The target was small ribosomal subunit protein bS20 from an Alphaproteobacteria bacterium. The site was a largely helical surface on which lysines and arginines lay among hydrophobic side chains, together with adjoining loop residues.

Target sequence: MADHKSALKRIRQTKVRTARNKDRISRIRTFIKKFISSLGSKDANATFKAAQSEIQRGVTKGVLHKNTAGRKISRLNKMLKASEVK

The binder was a nanobody (VHH), which started as: QVQLVESGGGLVQAGGSLRLSCVVSGSTFSFDLMGWYRQAPGKQRELVAAILDDDDLVYVDSVKGRFTISKDNAKKTVYLQMNSLKPEDTADYFCNLMRLGGPVTAVWGQGTQVTVSS

Computed backbone of the complex, before any changes:
């Protein structure tokens, strides 16, 4: 009998957690897009640091595994270096 | 070796339209970033628009709603449709393709000039 009530509670908690995770992921995406749109400008380093920080917060909040976050940050850094024109 | 050939630039009146093309040869058409950059006289080169490897699109704020980036995989071509052109859009426009897996590869075209007169 406890299975029914416990299952309903888990369903509700999963919905709240999924919504917060979606919002955090969407925020990370927004910061990544801001960085990409700033490539080649004087703001690129600042927006890189902001995107890196939001990705790292995704690890802290449990929405990203640290290895996934590391790959995302590495790709952004490669984009930054490749966009620098001498 | 990968080569990029830009075309479609020219002189146009404010409010007009141009479509830039970037034809890729010498490689498969698979990149992590496909983008258009521009450089106005006396300014640093800046990104205008890009297609990411998940086909997500990125635009600089000053061109949102006016410019559209697209690709044609069969023609190995990246396009920039530029509508409602303004004199401040005057620049050299450069195609850039990036492959980030393994060794980083970034390829630039020679550029195509866009001049918008009032």
């Amino acid at each position: 009998m406890a299975d029914h009530k416990s299952a309903l509670k888990r369903i509700r908690q999963t919905k709240v957690r999924t919504a917060r995770n979606k919002d955090r992921i969407s925020r990370i995406r927004t910061f990544i897009k801001k960085f990409i749109s700033s490539l080649g400008s004087k703001d690129a380093n600042a927006t890189f640091k902001a995107a890196q920080s939001e990705i790292q917060r995704g690890v802290t909040k449990g929405v990203l595994h640290k290895n996934t976050a590391g790959r995302k940050i590495s790709r952004l850094n490669k984009m930054l270096k490749a966009s620098e024109v001498k | 070796q990968v080569q990029l050939v830009e075309s479609g630039g020219g002189l146009v009146q404010a409010g007009g339209s141009l479509r830039l093309s970037c034809v890729v040869s010498g490689s498969t058409f698979s990149f992590d970033l496909m983008g258009w950059y521009r450089q106005a006289p006396g300014k640093q080169r800046e990104l205008v628009a890009a297609i990411l490897d998940d086909d997500d699109l990125v635009y600089v704020d000053s061109v949102k709603g006016r410019f559209t980036i697209s690709k044609d995989n069969a023609k190995k071509t990246v396009y920039l449709q530029m509508n409602s052109l303004k004199p401040e859009d005057t620049a050299d426009y450069f195609c850039n393709l990036m492959r980030l897996g393994g060794p980083v590869t970034a390829v630039w075209g020679q550029g195509t000039q866009v001049t918008v007169s009032s």

All structures and binding outcomes here were computed, and none was measured. Numbering runs sequentially along each chain, without an antibody scheme. Every mutation was made in the binder, on the parent sequence, meaning the best design up to that point.

The first candidate changed D to E at position 56 in CDR2, where the aspartate formed salt bridges with target R29 and K33. The predicted consequence for complex formation was negligible, and the parent sequence stayed. E56 paired with and packed against K33 but no longer bridged to R29, so the longer acid seemed to trade one contact for another.

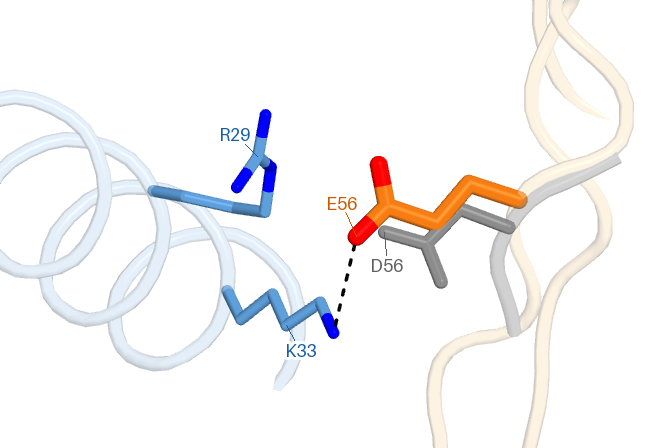
D to E at position 56 beside target R29 and K33, with the old side chain gray, the new one orange and target residues blue. In every panel, a dashed line is a polar contact in that particular model; the discussion ignores those that don't recur across predictions.

The next candidate combined L to M at position 52 in CDR2 with L to W at position 100 in CDR3. L52 rested on target I36, while L100 lay against target K78 and M79 and made a backbone hydrogen bond to K78. According to the model, the pair likely diminished binding, and it was dropped. The complex could not be placed reliably. The bulky indole may have fitted poorly, but the methionine could also have been responsible.

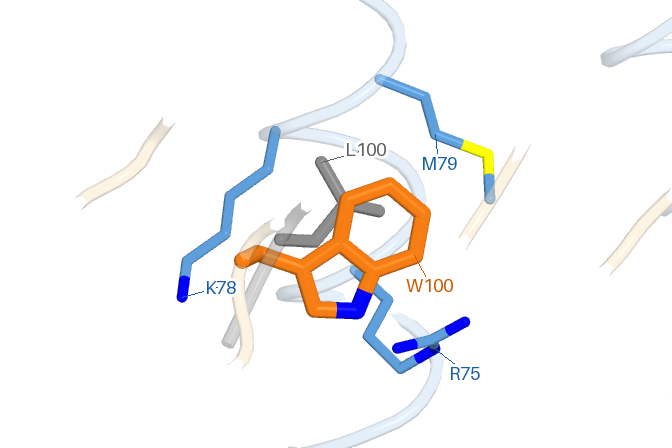
L to W at position 100, laid onto the earlier pose, with target R75, K78 and M79.

Another candidate carried V to E at position 58, M to I at position 98 and L to E at position 100. V58 in CDR2 covered target K33, I36 and S37, M98 in CDR3 met target A82 and S83, and L100 lay on target K78 and M79. Placed in the parent sequence, these shifted predicted binding very unfavorably and were discarded. No dependable pose emerged. Charges at nonpolar contact positions may have been costly even on this basic target, though no mutation was isolated.

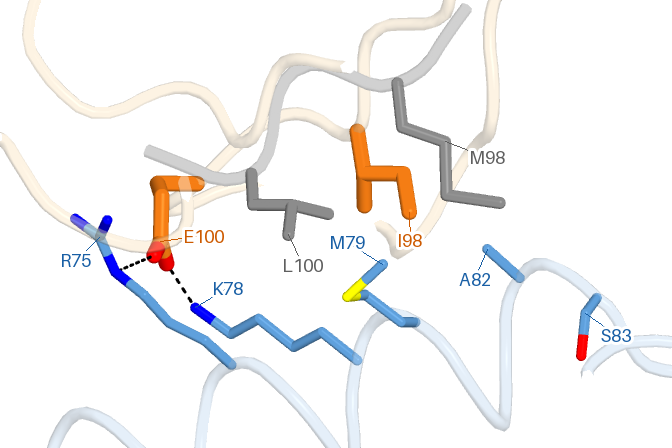
L to E at position 100 and M to I at position 98, with target R75, K78, M79, A82 and S83.

D to N at position 53 altered a CDR2 residue that formed a salt bridge with target R75. The calculation placed this candidate level with the parent sequence, which was retained. N53 only grazed R75. This charge pair appeared dispensable, perhaps because binder D32 also engaged that arginine.

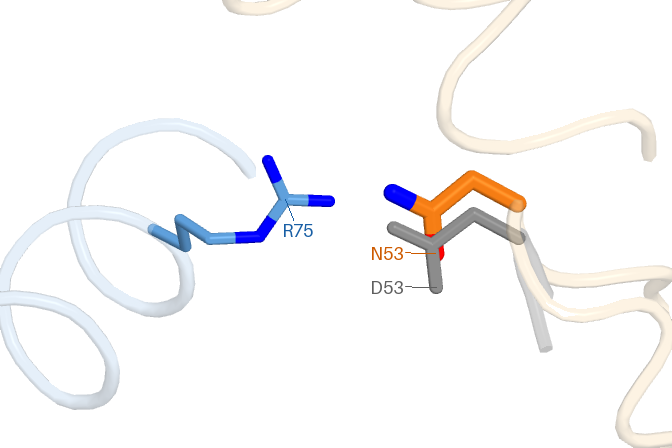
D to N at position 53, with target R75.

L to G at position 57 came with M to V at position 98. L57 in CDR2 had only brushed target K33, whereas M98 sat against target A82 and S83. The prediction was a probable severe impairment, and neither was kept. With the binding mode uncertain, the cause was open: glycine could have loosened CDR2, or the beta-branched valine could have disturbed the base of CDR3.

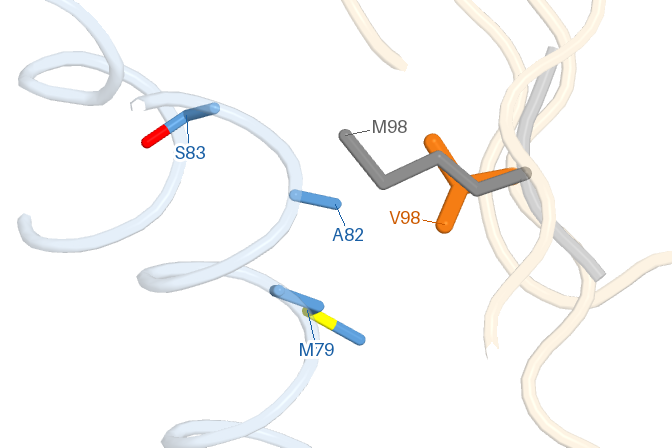
M to V at position 98, with target M79, A82 and S83.

In CDR1, D to T at position 32 was paired with L to I at position 33. D32 had a salt bridge to target R75, and L33 lightly touched target I36, L39 and M79. For modelled binding, the pair was strongly detrimental and was set aside. The model settled on no clear pose. Loss of the charge, altered branching near the hydrophobic patch, or both might have contributed.

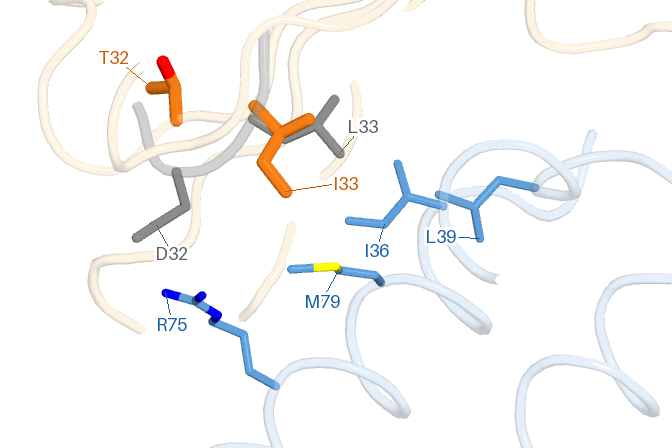
L to I at position 33 and D to T at position 32, with target I36, L39, R75 and M79.

L to T at position 57 replaced, on its own, the leucine that skimmed target K33. The computed effect on complex formation was a large gain, and this candidate became the parent sequence. T57 made a backbone hydrogen bond to K33. Since that bond used the main chain, the threonine probably helped indirectly, perhaps by favoring an extended strand and removing a little-used hydrophobic side chain.

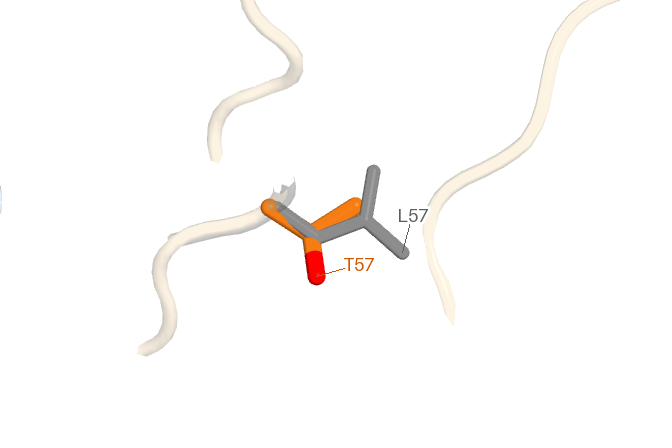
L to T at position 57, with no target residue near enough to be drawn.

The following candidate made D to E at position 56, M to A at position 98 and A to S at position 106. D56 bridged to target R29 and K33, M98 now lay on target M79, A82 and S83, and A106 in CDR3 was just in reach of A82. The model suggested that the set likely enhanced binding, and all three entered the parent sequence.

E56 held both target partners and packed on K33, A98 only brushed A82, and S106 packed on A82 and hydrogen-bonded to its backbone. Binder Y37, L100 and G102 gained contacts with target S83, R75 and K78 respectively, while binder T57 and V58 lost theirs with K33, and binder V60 left target S37. The smaller residue at 98 may have let CDR3 settle closer while serine added a polar anchor, but the credit could not be divided.

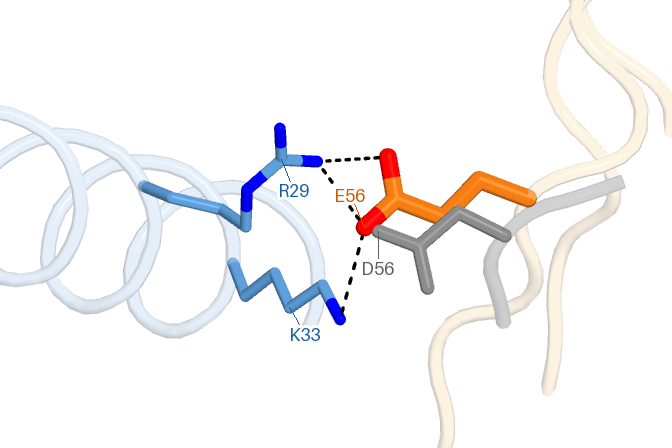
D to E at position 56, with target R29 and K33.

D to Q at position 53 was then combined with L to D at position 100. D53 paired with target R75, and L100 lay across target R75, K78 and M79, with its backbone bond to K78. In the parent sequence, these moved expected binding sharply downward and were rejected. No trustworthy pose resulted. Because asparagine had been tolerated at 53, suspicion fell more on the short, charged aspartate replacing leucine, although glutamine was never tested alone.

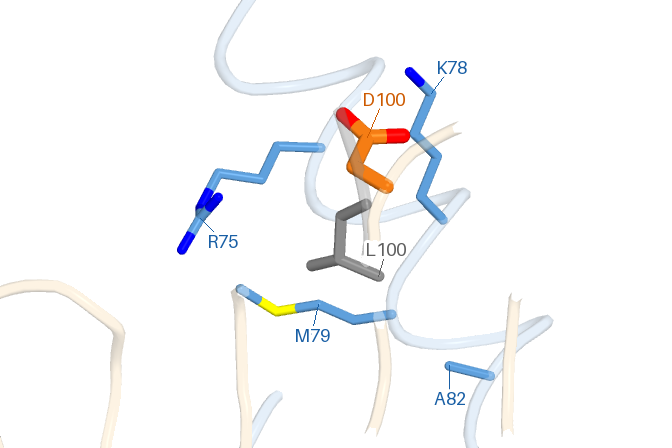
L to D at position 100, laid onto the earlier pose, with target R75, K78, M79 and A82.

A to P at position 50 changed a CDR2 residue in marginal contact with target I36. The prediction put this candidate far below the parent sequence, so alanine stayed. P50 had no stable target contact. Binder L52 left I36, binder L47 moved from target S37 to I36, and E56 stopped packing on target K33. New bonds from binder D54 to target R75 and binder G101 to target K78 did not compensate. Proline, which lacks a backbone NH, may have distorted the strand supporting CDR2.

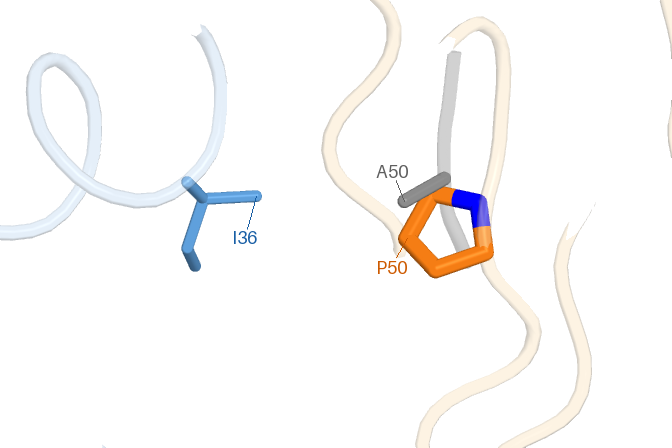
A to P at position 50, with target I36.

One candidate joined L to P at position 52, V to T at position 58 and S to D at position 106. L52 and V58 shared target I36, V58 also met target S37, and S106 bonded to the backbone of target A82. Modelling indicated a probable major setback, and none was carried forward. The complex had no reliable arrangement. Plausibly the nonpolar cover over I36 suffered, and aspartate could not replace serine as a hydrogen-bond donor.

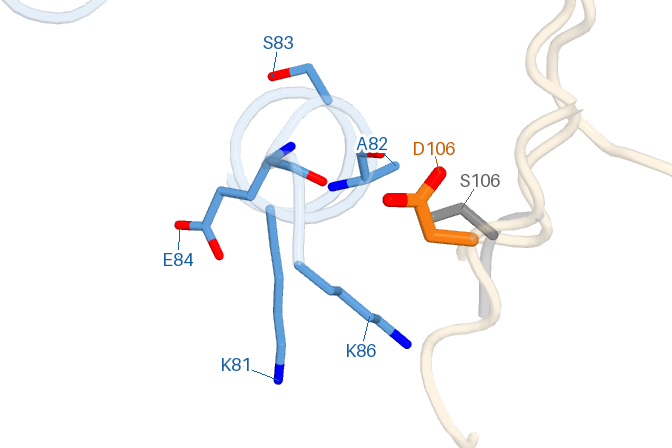
S to D at position 106, laid onto the earlier pose, with target K81, A82, S83 and E84.

E to V at position 56 accompanied A to P at position 98 and L to I at position 100. E56 paired with target R29 and K33, A98 grazed target A82, and L100 contacted target R75, K78 and M79. For predicted binding, the combination was highly detrimental, leaving the parent sequence unchanged. No firm pose was available to separate the loss of an acid from possible strain in CDR3 caused by proline or isoleucine.

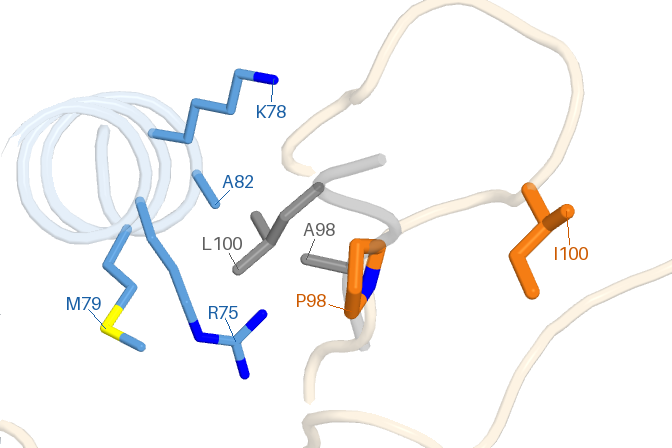
L to I at position 100 and A to P at position 98, with target R75, K78, M79 and A82.

T to D at position 28 in CDR1 was tried with G to K at position 101 in CDR3. T28 had no consistent target contact, and G101 barely reached target K78. The modelled result for complex formation was a gain, and both joined the parent sequence. D28 remained off the interface, and K101 came near the like-charged target R75. Elsewhere, binder E46 packed on target S41 and V58 regained target K33. The mutated residues' own contacts did not explain the improvement.

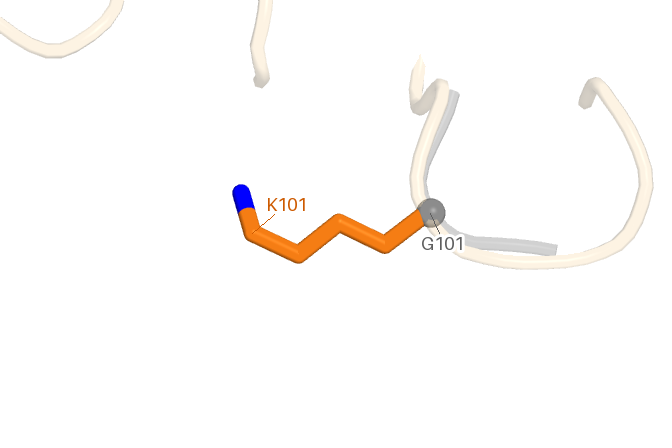
G to K at position 101, with no target residue close enough to be drawn.

G to D at position 102 altered a CDR3 glycine with a backbone hydrogen bond to target K78. By the model's account, it likely had little effect on binding, and the parent sequence was retained. D102 only skimmed K78, L100 lost its backbone bond to that lysine, and D32 lost its salt bridge to target R75. K101 also no longer sat near R75, and relief of that repulsion may have offset the losses.

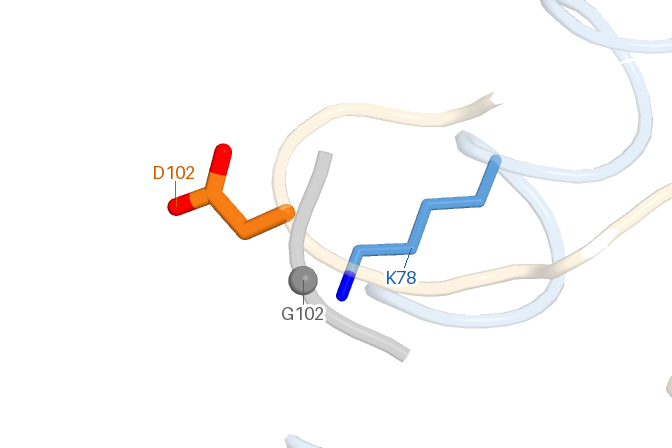
G to D at position 102, with target K78.

L to Y at position 52 replaced the leucine resting on target I36. Introduced into the parent sequence, it shifted computed binding steeply for the worse and was not kept. The pose moved, with Y52 packing on target R75 and M79 and hydrogen-bonding to the R75 backbone. Binder D54 and E56 paired with R75 as D32 let go, binder Q44 replaced E46 on target S41, and L47 left target S37. The larger ring apparently could not fill the leucine's place, and its new contacts came with a poorer overall fit.

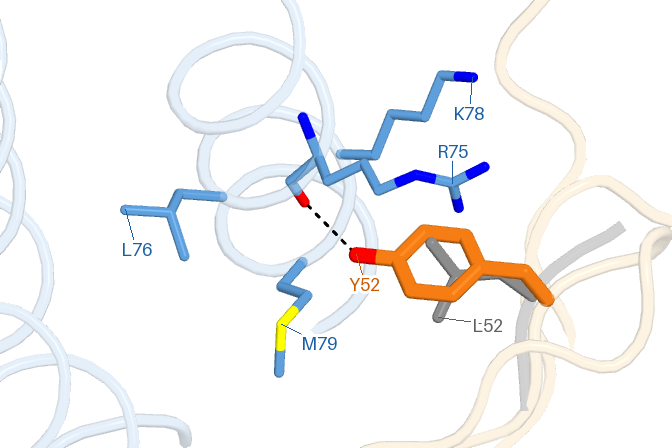
L to Y at position 52, with the old binder laid onto the new pose and target R75, L76, K78 and M79 drawn.

V to G at position 58 removed the side chain lying on target K33, I36 and S37. The calculation ranked this candidate far beneath the parent sequence, and valine stayed. The model could not dock it convincingly. As a lone mutation, it pointed to a need for the valine's packing, its support of the strand, or both.

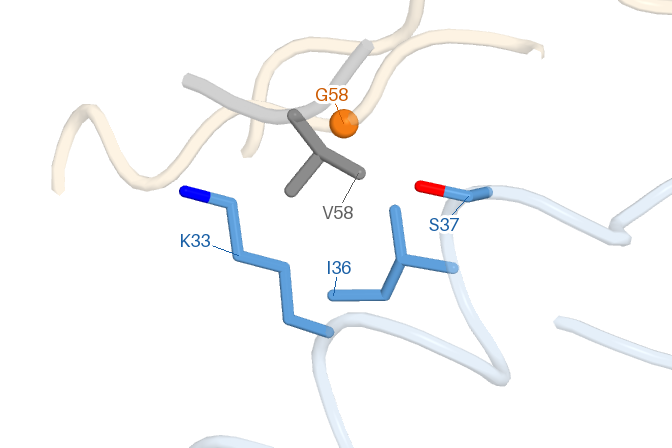
V to G at position 58, with target K33, I36 and S37.

A further candidate made L to F at position 33, N to M at position 96 and V to W at position 104. L33 now packed on target M79, while in CDR3 N96 brushed target A82 and V104 lay against target K78, K81 and A82. The forecast was a probable heavy loss, and the set was dropped. No pose was well supported. All three side chains grew, so crowding was a plausible cause.

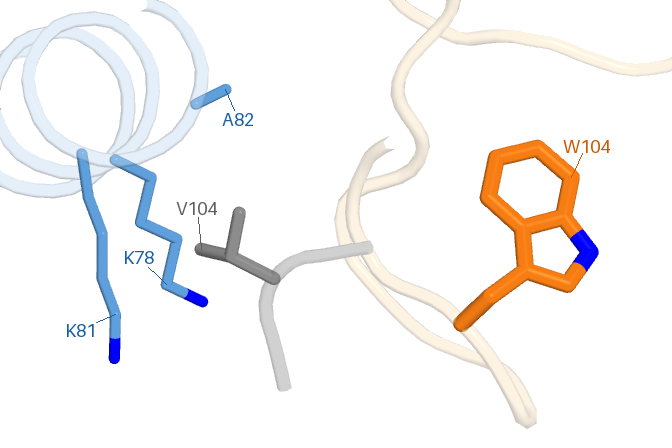
V to W at position 104, laid onto the earlier pose, with target K78, K81 and A82.

The best design overall carried T to D at position 28, D to E at position 56, L to T at position 57, M to A at position 98, G to K at position 101 and A to S at position 106. It was predicted to bind far better than the start, with a confidently modelled interface.

Final sequence: QVQLVESGGGLVQAGGSLRLSCVVSGSDFSFDLMGWYRQAPGKQRELVAAILDDDETVYVDSVKGRFTISKDNAKKTVYLQMNSLKPEDTADYFCNLARLKGPVTSVWGQGTQVTVSS

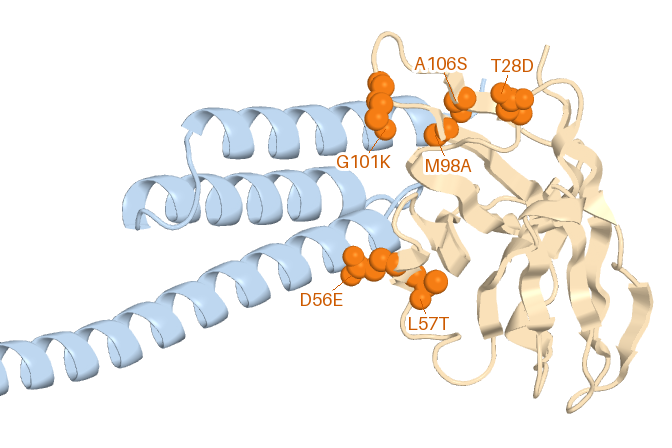
The whole final complex, with the target pale blue, the binder pale orange and side chains that differ from the start as orange spheres.

The predictions favored moderately sized aliphatic side chains at the center of the interface: binder L52 and V58 over target I36, L33 and L100 on target M79, and V104 along target K78, K81 and A82. The evidence was clearest at 52 and 58, which were mutated singly. Threonine at 57 gave the only large isolated gain, while alanine at 98 and a serine at 106 bonding to the target backbone were favored as part of a set. Framework Y37, R45, E46, L47 and W108 extended the interface over target S37, L39, S41 and S83 to V85.

Binder acids at 32, 53 and 56 complemented target R75 and K33, although individual salt bridges, like the backbone bonds from 100 and 102 to target K78, could be lost with little predicted cost. The predictions argued against proline at 50, tyrosine at 52 and glycine at 58. Less directly, they disfavored replacing L100, putting valine, isoleucine or proline at 98, and adding charge or aromatic bulk where aliphatic residues already fitted.